Q: What surface does this minibinder cover on its target, the thermonuclease-family endonuclease YncB from Actinomycetospora?

A: It covers a largely hydrophobic helix near the target's N-terminus and a neighboring patch of helices, strands and loops, with aromatic residues inside and charged ones at the rim. All structures and outcomes here come from a prediction model, so real binding may differ.

Q: The target sequence is: MGTAEKVWSGIGVALFGLVGVSAMTPSSSATTPLAVSTSTESPVRSTVTVTDVISGDTVRAGDQVIRVLGISSCDPSTPGGAEAKQMAEALLGGREITVRTQPGLDRDASGRLLRSIDLAYGGDYGHFMVAYPHTGPDASNGVDRQTVAGLREDDGNGRTCG

The starting binder, with 81 residues in three helices, is: RRRLYRKMGELALLMFRLEEAAENGPDEEEIRELYRKIIRLIKKMMKDLSPEERKEFIKFLKRVARFFFRRLLRALEEEED

This is the structural model for those sequences.
């Protein structure tokens, strides 16, 4: 039982406790009532099983191909893209996952489904992936500005493929 | 190799679980249990992995730690503003 384990244990509890307290102080700018939000257009969530991982931003679920909204991973032929694909396999491969639509946006021009991916326990796949150099935020395919802005907040590295 | 990435995915999901638990004001014992589970998984992987796999796992650990720590820091900075 080394000194690093003792330090890690203490830091982990303190840091995640502080995050919990921070989350209890909601952004005051978000208190504006959304009277206009009576819109019937909401994200639709559904469950799919990933049968193959094509790249860090693209997976197959049966006969459908899903392109992840708001991110762009390096091509799998590059070193960064190979890492992105391996991480996608770790998080998504062979798993039943929840995908989420952006209202009004279903498929790209090539017929791929455009979806965000929810990870268990409130995690978001796109936000996790943009923290790595192999994946960056991507504004194409009609993704809304708020989604891309959120991804940019978690992007610490930009995209470099190696 | 595939087994390594599956365990890495499990670890990342446990970290998300812990973050959610902390944000929602949960039972302190649940947070401690999740933390212990994460530490036990890391210890087991360090024991079971080859030297080459261990290097890859450490790179993963650094990325996961940085990701969650940056989220914590951003939340703290928003409170000071």
């Amino acid at each position: 039982m080394g000194t690093a384990e003792k330090v890690w244990s203490g830091i982990g509890v303190a840091l995640f406790g502080l995050v919990g307290v921070s989350a209890m102080t909601p952004s005051s700018s978000a208190t504006t009532p959304l009277a206009v939000s009576t819109s019937t257009e909401s994200p639709v969530r559904s469950t799919v099983t990933v049968t193959d991982v094509i790249s860090g931003d693209t997976v197959r679920a049966g006969d459908q191909v899903i392109r992840v909204l708001g991110i762009s991973s390096c091509d799998p032929s590059t070193p960064g893209g190979a890492e992105a694909k391996q991480m996608a396999e770790a998080l998504l491969g062979g798993r039943e996952i929840t995908v989420r639509t952006q209202p009004g946006l279903d498929r790209d021009a090539s017929g791929r489904l455009l979806r965000s991916i929810d990870l268990a326990y409130g995690g978001d796949y796109g936000h996790f992936m943009v923290a790595y150099p192999h994946t960056g935020p991507d504004a194409s395919n009609g993704v809304d500005r708020q989604t891309v802005a959120g991804l940019r907040e978690d992007d610490g590295n930009g995209r470099t493929c190696g | 190799r595939r087994r390594l990435y599956r365990k890495m995915g499990e670890l990342a999901l446990l970290m998300f679980r812990l973050e959610e638990a902390a944000e929602n004001g949960p039972d302190e014992e649940e947070i401690r249990e999740l933390y212990r589970k994460i530490i036990r998984l890391i210890k087991k992987m360090m024991k079971d992995l080859s030297p080459e796999e261990r290097k890859e796992f450490i790179k993963f650990l650094k990325r996961v730690a940085r990701f969650f720590f940056r989220r914590l820091l951003r939340a703290l900075e928003e409170e000071e503003d």

Each mutant is compared with the reference, the best design up to that point. What does Arg1Glu do?

A: Predicted binding is far weaker. Arg1, in the binder's opening loop, only grazes target Gln86, yet the mutant has no reliable placement on the target. The charge reversal may matter, but so faint a contact does not explain the result.

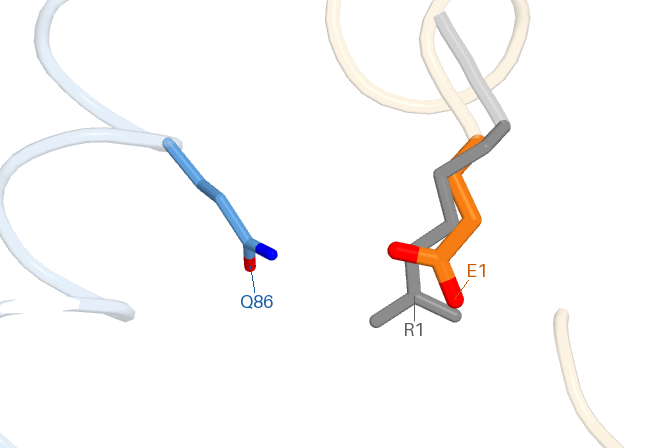
Arg1Glu is overlaid on the reference pose near target Gln86, with the old side chain gray, the new one orange and target residues blue. In every panel, a dashed line is a polar contact in that particular model; the discussion ignores those that don't recur across predictions.

Q: And Phe67Gln/Glu79Gln, in the binder's third helix?

A: The pair is strongly disfavored by the calculation. Phe67 packs against target His127, Phe128 and Ala131, and Glu79 against target Ser22, while the mutant's position is uncertain. Losing an aromatic ring from a largely aromatic patch is a plausible cause, though the two substitutions are not separated.

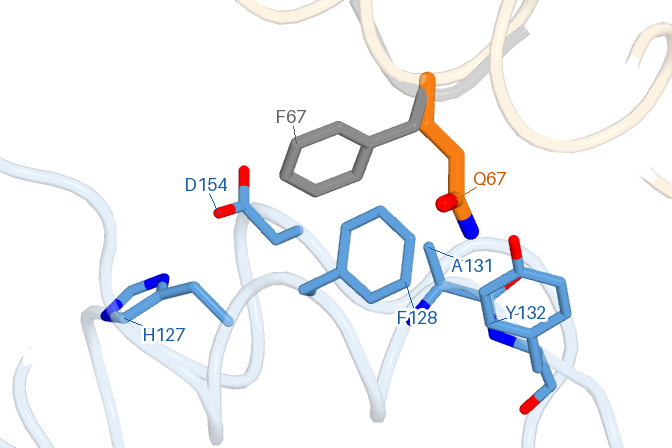
Phe67Gln is overlaid on the reference pose beside target His127, Phe128, Ala131, Tyr132 and Asp154.

Q: How does Arg1Phe/Glu19Asp fare?

A: It ranks far worse, with no dependable docking. Arg1 only skims target Gln86, and Glu19, in the first helix, only skims target Val19, so contacts explain little. Aspartate supports helices less well than glutamate, which could contribute.

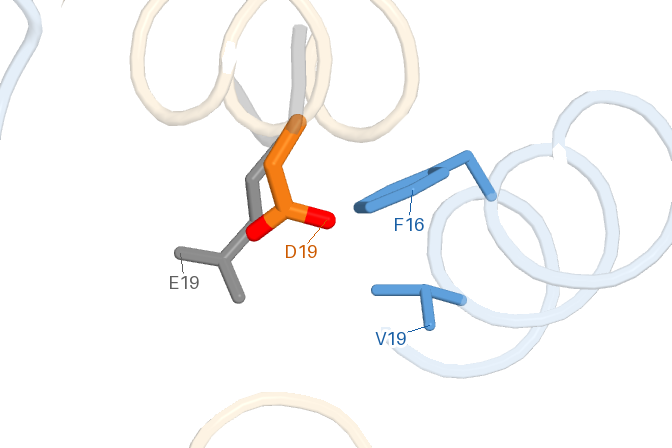
Glu19Asp is overlaid on the reference pose near target Phe16 and Val19.

Q: What about Leu18Val/Phe68Tyr?

A: This mutant is predicted to bind much worse. In the reference, binder Leu18 and Phe68 reach from the first and third helices to pack against target Phe16; the mutant has no trustworthy pose. Valine is shorter and tyrosine adds a polar hydroxyl, so either might disturb that nonpolar contact.

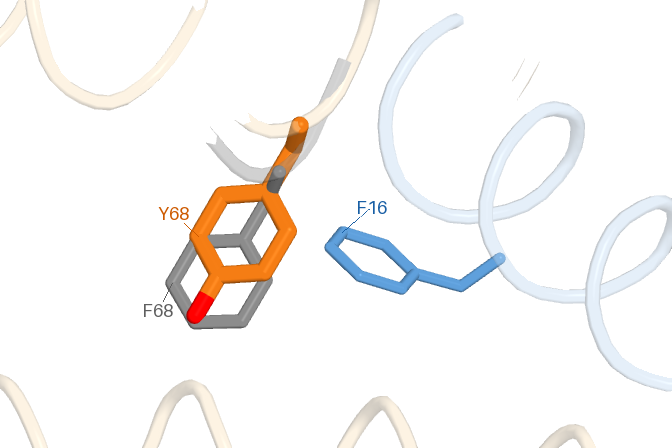
Phe68Tyr is overlaid on the reference pose next to target Phe16.

Q: What happens with Leu13Phe?

A: It is predicted to be highly damaging. Leu13, in the first helix, lightly touches target Arg95, Leu119 and Tyr121, and with phenylalanine the complex cannot be modelled confidently. A rigid ring may be too bulky here, even though leucine makes little contact.

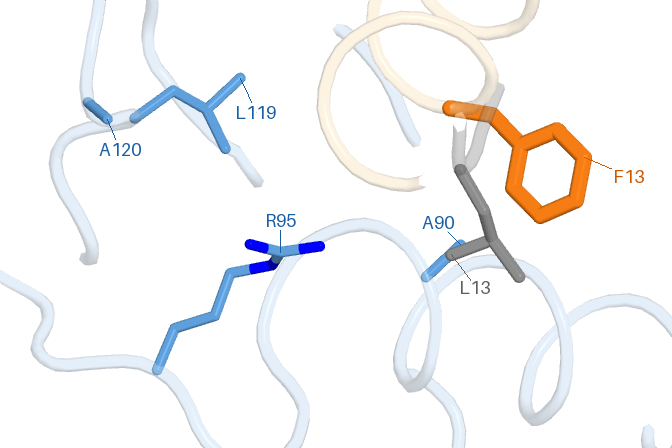
Leu13Phe is shown with target Ala90, Arg95, Leu119 and Ala120.

Q: And Glu20Tyr?

A: Predicted binding is stronger, and this mutant becomes the reference. Both side chains pack from the first helix against Tyr121 in a target loop. An aromatic ring probably offers that tyrosine a broader, better matched surface than a charged glutamate does. The gain comes even though binder Phe67 loses its contact with target Ala131.

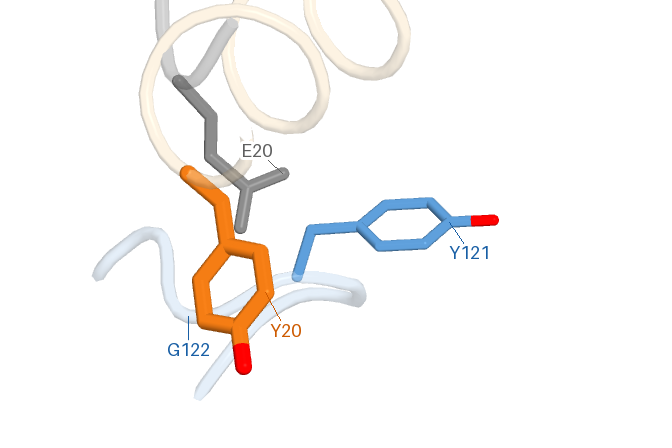
Glu20Tyr is shown beside target Tyr121 and Gly122.

Q: What does Ala12Lys/Tyr35Phe/Arg74Lys do?

A: It ranks far worse than the reference. Ala12 packs against target Phe128, Tyr35 in the second helix rests on target Gly12, and Arg74 forms a salt bridge with target Asp154. None of these can be followed in the mutant, whose placement is unreliable. A long, charged lysine at position 12 looks ill suited to a hydrophobic site, but the other substitutions may share responsibility.

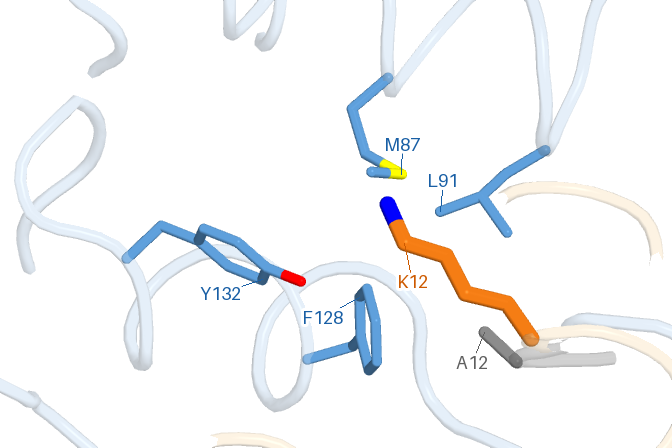
Ala12Lys is overlaid on the reference pose among target Met87, Leu91, Phe128 and Tyr132.

Q: How about Tyr20Ile/Phe60Trp/Phe67Thr?

A: The calculation strongly disfavors it, and no convincing pose emerges. Three aromatic contacts change at once: Tyr20 with target Tyr121, Phe60 with target Met87 and Tyr132, and Phe67 with target His127 and Phe128. Two rings disappear and one grows, so lost packing and crowding are both possible.

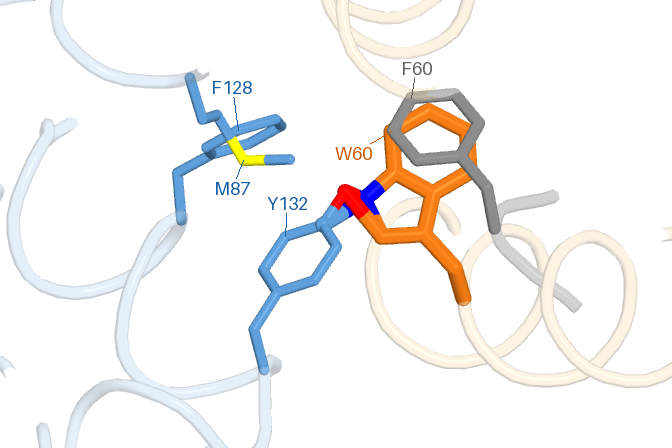
Phe60Trp is shown with target Met87, Phe128 and Tyr132.

Q: And Glu23Leu/Tyr35Arg/Leu76Gln?

A: This mutant is predicted to bind better, and all three substitutions enter the reference. The binder shifts on the target. Where Tyr35 rests on target Gly12, Arg35 packs against target Phe16 and Val19, perhaps using the nonpolar stretch of its side chain. Positions 23 and 76, which previously lack steady contacts, now reach the same target helix: Leu23 brushes Ser22 and Gln76 packs against Val21. The new fit along that helix may explain the gain, but no single substitution can be credited.

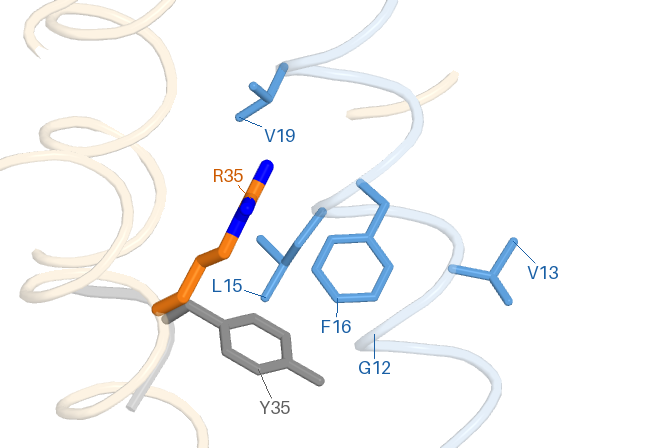
Tyr35Arg is shown along target Gly12, Val13, Leu15, Phe16 and Val19.

Q: What is the effect of Glu19Ile/Glu79Gly?

A: Predicted binding is weaker, and the pose moves. In the reference, Glu19 grazes target Leu18 and Glu79 packs against target Pro26 and Ser28. Neither replacement keeps a steady contact. Glycine removes a side chain and tends to loosen helices, which may account for part of the loss.

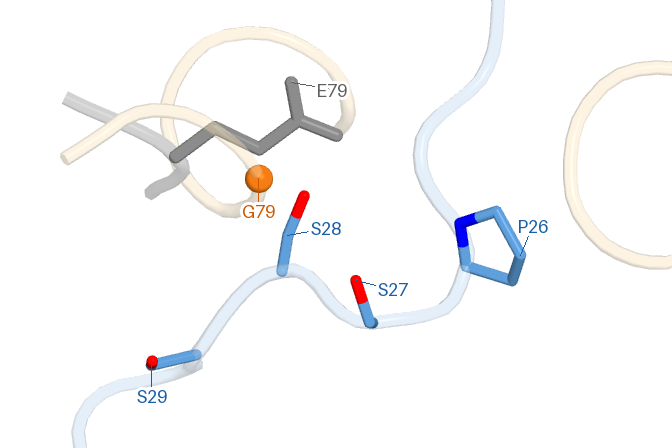
Glu79Gly is shown near target Pro26, Ser27, Ser28 and Ser29.

Q: What about Arg1Trp/Asp81Val, at the two ends of the binder?

A: It ranks much worse. Trp1 loses arginine's faint contact with target Gln86, and position 81 has no steady partner before or after. The binder shifts, bringing its Lys62 against target Val7 and its Ala65 against target Ile11. Added contacts evidently need not improve a design, and these leave the drop unexplained.

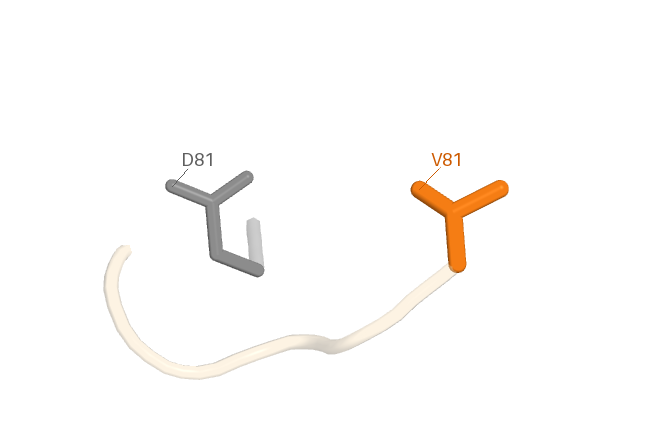
Asp81Val is shown with the reference binder overlaid on the mutant's pose and no target residue close enough to draw.

Q: How does Leu13Phe/Phe16Leu/Ile38Leu do?

A: It is predicted to be severely damaging, leaving the binder's position unresolved. In the reference, Leu13 packs against target Leu91, binder Phe16 against target Leu119, Gly123 and Phe128, and Ile38 against target Leu15. Leu13Phe alone is strongly disfavored in the starting design, so it may suffice here, although shrinking residue 16 could also cost packing.

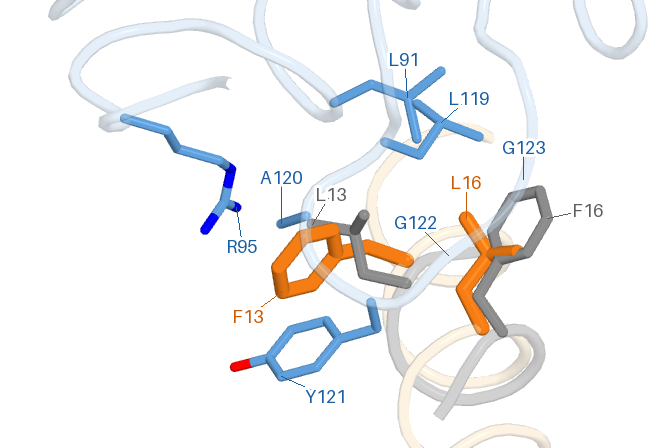
Phe16Leu and Leu13Phe are shown with target Leu91, Arg95 and Leu119 through Gly123.

Q: And Lys62Arg?

A: It is predicted to be tolerated, ranking about level with the reference, which stays unchanged. Neither side chain at this third-helix position holds a steady target contact, and the positive charge is kept, so little effect is unsurprising.

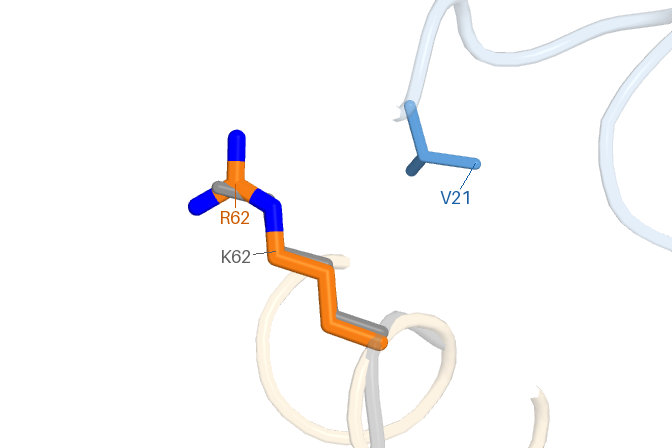
Lys62Arg is shown with target Val21, with the reference binder overlaid on the mutant's pose.

Q: What does Ala12Thr/Val64Met do?

A: The pair is predicted to be advantageous and is carried into the reference. Thr12 keeps alanine's contact with target Phe128 and adds target Leu91. Met64 gives up valine's packing against Phe128 and only brushes target Tyr132. The contacts suggest that threonine fills a little spare room in the hydrophobic patch, but neither substitution is assessed alone.

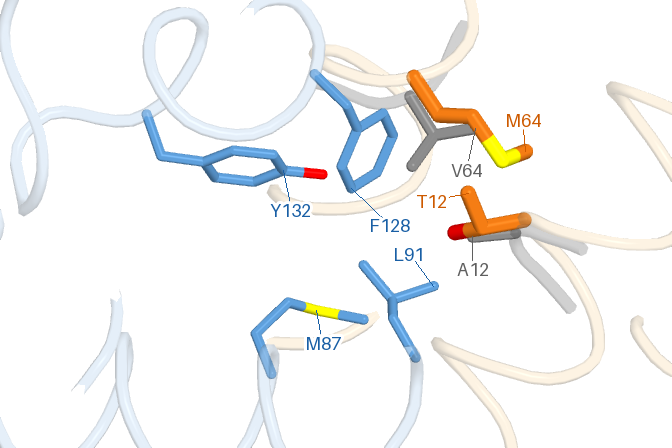
Ala12Thr and Val64Met are shown among target Met87, Leu91, Phe128 and Tyr132.

Q: What about Gly9Ile/Met15Ile?

A: Predicted binding is much weaker, without a credible pose. Gly9, in the first helix, lies just within reach of target Met87, Ala90 and Leu91, while Met15 packs against target Leu15. Isoleucine may crowd the space that glycine leaves open, or fit less well than flexible methionine.

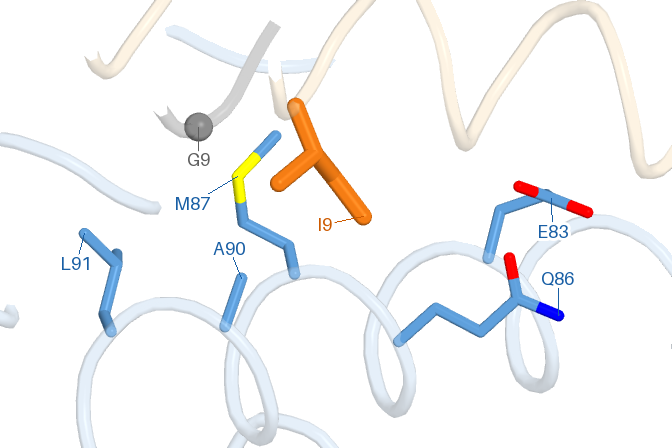
Gly9Ile is overlaid on the reference pose near target Glu83, Gln86, Met87, Ala90 and Leu91.

Q: And Phe16Asp in the binder?

A: It ranks far worse. Phenylalanine packs against target Leu119, Gly123 and Phe128. Aspartate keeps Leu119, touches target Tyr121 and forms hydrogen bonds to the backbone of Tyr121 and Gly123, but no longer reaches Phe128. Those bonds apparently cannot repay the loss of the ring and the cost of putting a charge in a hydrophobic site.

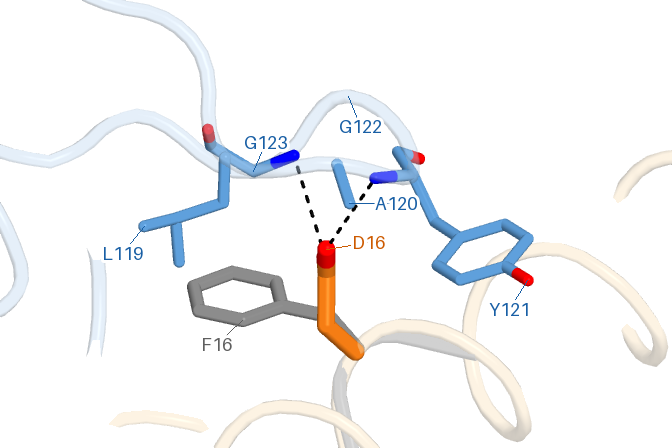
Phe16Asp is shown beside target Leu119 through Gly123, with the reference binder overlaid on the mutant's pose.

Q: How does Met15Leu fare?

A: It is disfavored by the calculation. Both side chains pack against target Leu15, and binder Met64 even gains a contact with target Phe128, so the contacts offer no clear reason. Unbranched methionine may simply adapt better to this spot.

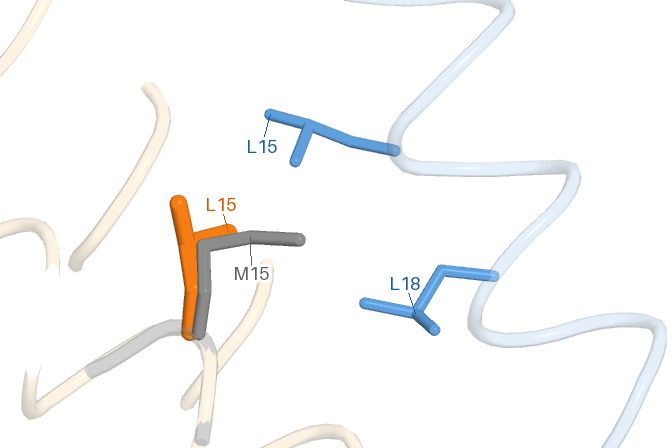
Met15Leu is shown next to target Leu15 and Leu18.

Q: What happens with Phe16Asp/Ile38Val/Ala65Gly?

A: This mutant is predicted to bind far worse and has no reliable pose. It removes the ring that packs against target Leu119, Gly123 and Phe128, a substitution that is strongly disfavored alone. It also trims Ile38, which grazes target Leu15, and Ala65, which grazes target Ile11 and Ala14. Their share of the loss is unknown.

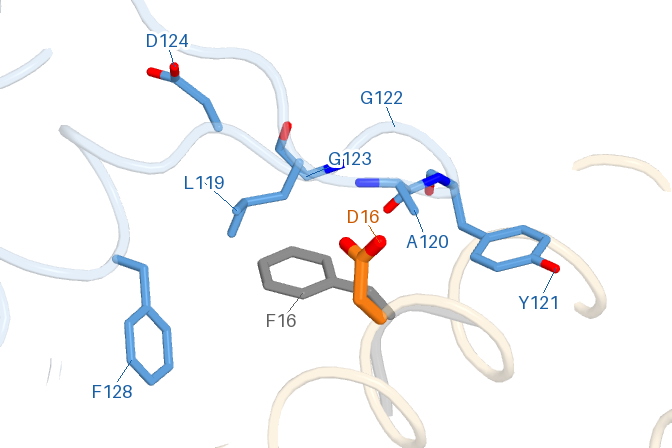
Phe16Asp is overlaid on the reference pose among target Leu119 through Asp124 and Phe128.

Q: Which design comes out best overall?

A: The one carrying Ala12Thr/Glu20Tyr/Glu23Leu/Tyr35Arg/Val64Met/Leu76Gln ranks far better than the start, and its interface is predicted with confidence. Its sequence is: RRRLYRKMGELTLLMFRLEYAALNGPDEEEIRELRRKIIRLIKKMMKDLSPEERKEFIKFLKRMARFFFRRLLRAQEEEED

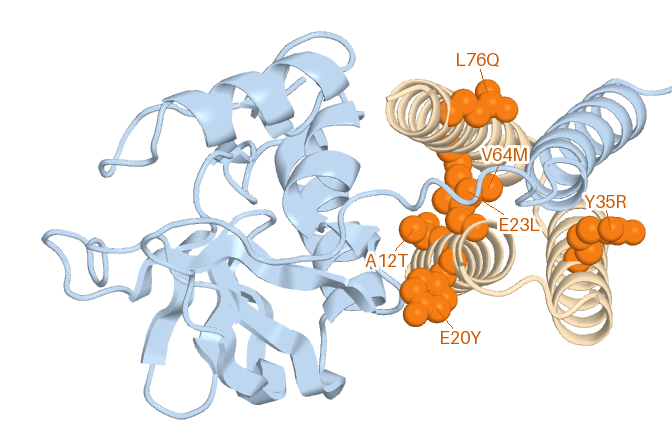
The final complex is shown with the target pale blue, the binder pale orange and side chains that differ from the start as orange spheres.

Q: What does this target want from a binder?

A: The predictions favor a hydrophobic face on the first helix. The clearest preferences, from single substitutions, are phenylalanine over aspartate at 16 against target Leu119 and Phe128, tyrosine over glutamate at 20 against target Tyr121, leucine over phenylalanine at 13, and methionine over leucine at 15. Evidence from combined substitutions also suggests small residues at 9 and 12, and keeping Phe60 and Phe67 against target Met87, Tyr132, His127 and Phe128.

In the final model, the target's N-terminal helix is held mostly by nonpolar side chains: binder Ile39 and Ile42 on target Trp8, Ile58 on Val7, Leu61 on Ile11, and Leu72 on Leu18 and Val21. At the rim, binder Arg74 pairs with target Asp154, while Arg70 and Arg71 hydrogen-bond to the target's backbone. Most of these positions are never varied, so their needs are inferred from the pose.

The calculation favors avoiding charge in the hydrophobic center, extra bulk at 13 and the loss of interface rings. It also disfavors every mutant that replaces Arg1, for reasons the contacts do not reveal.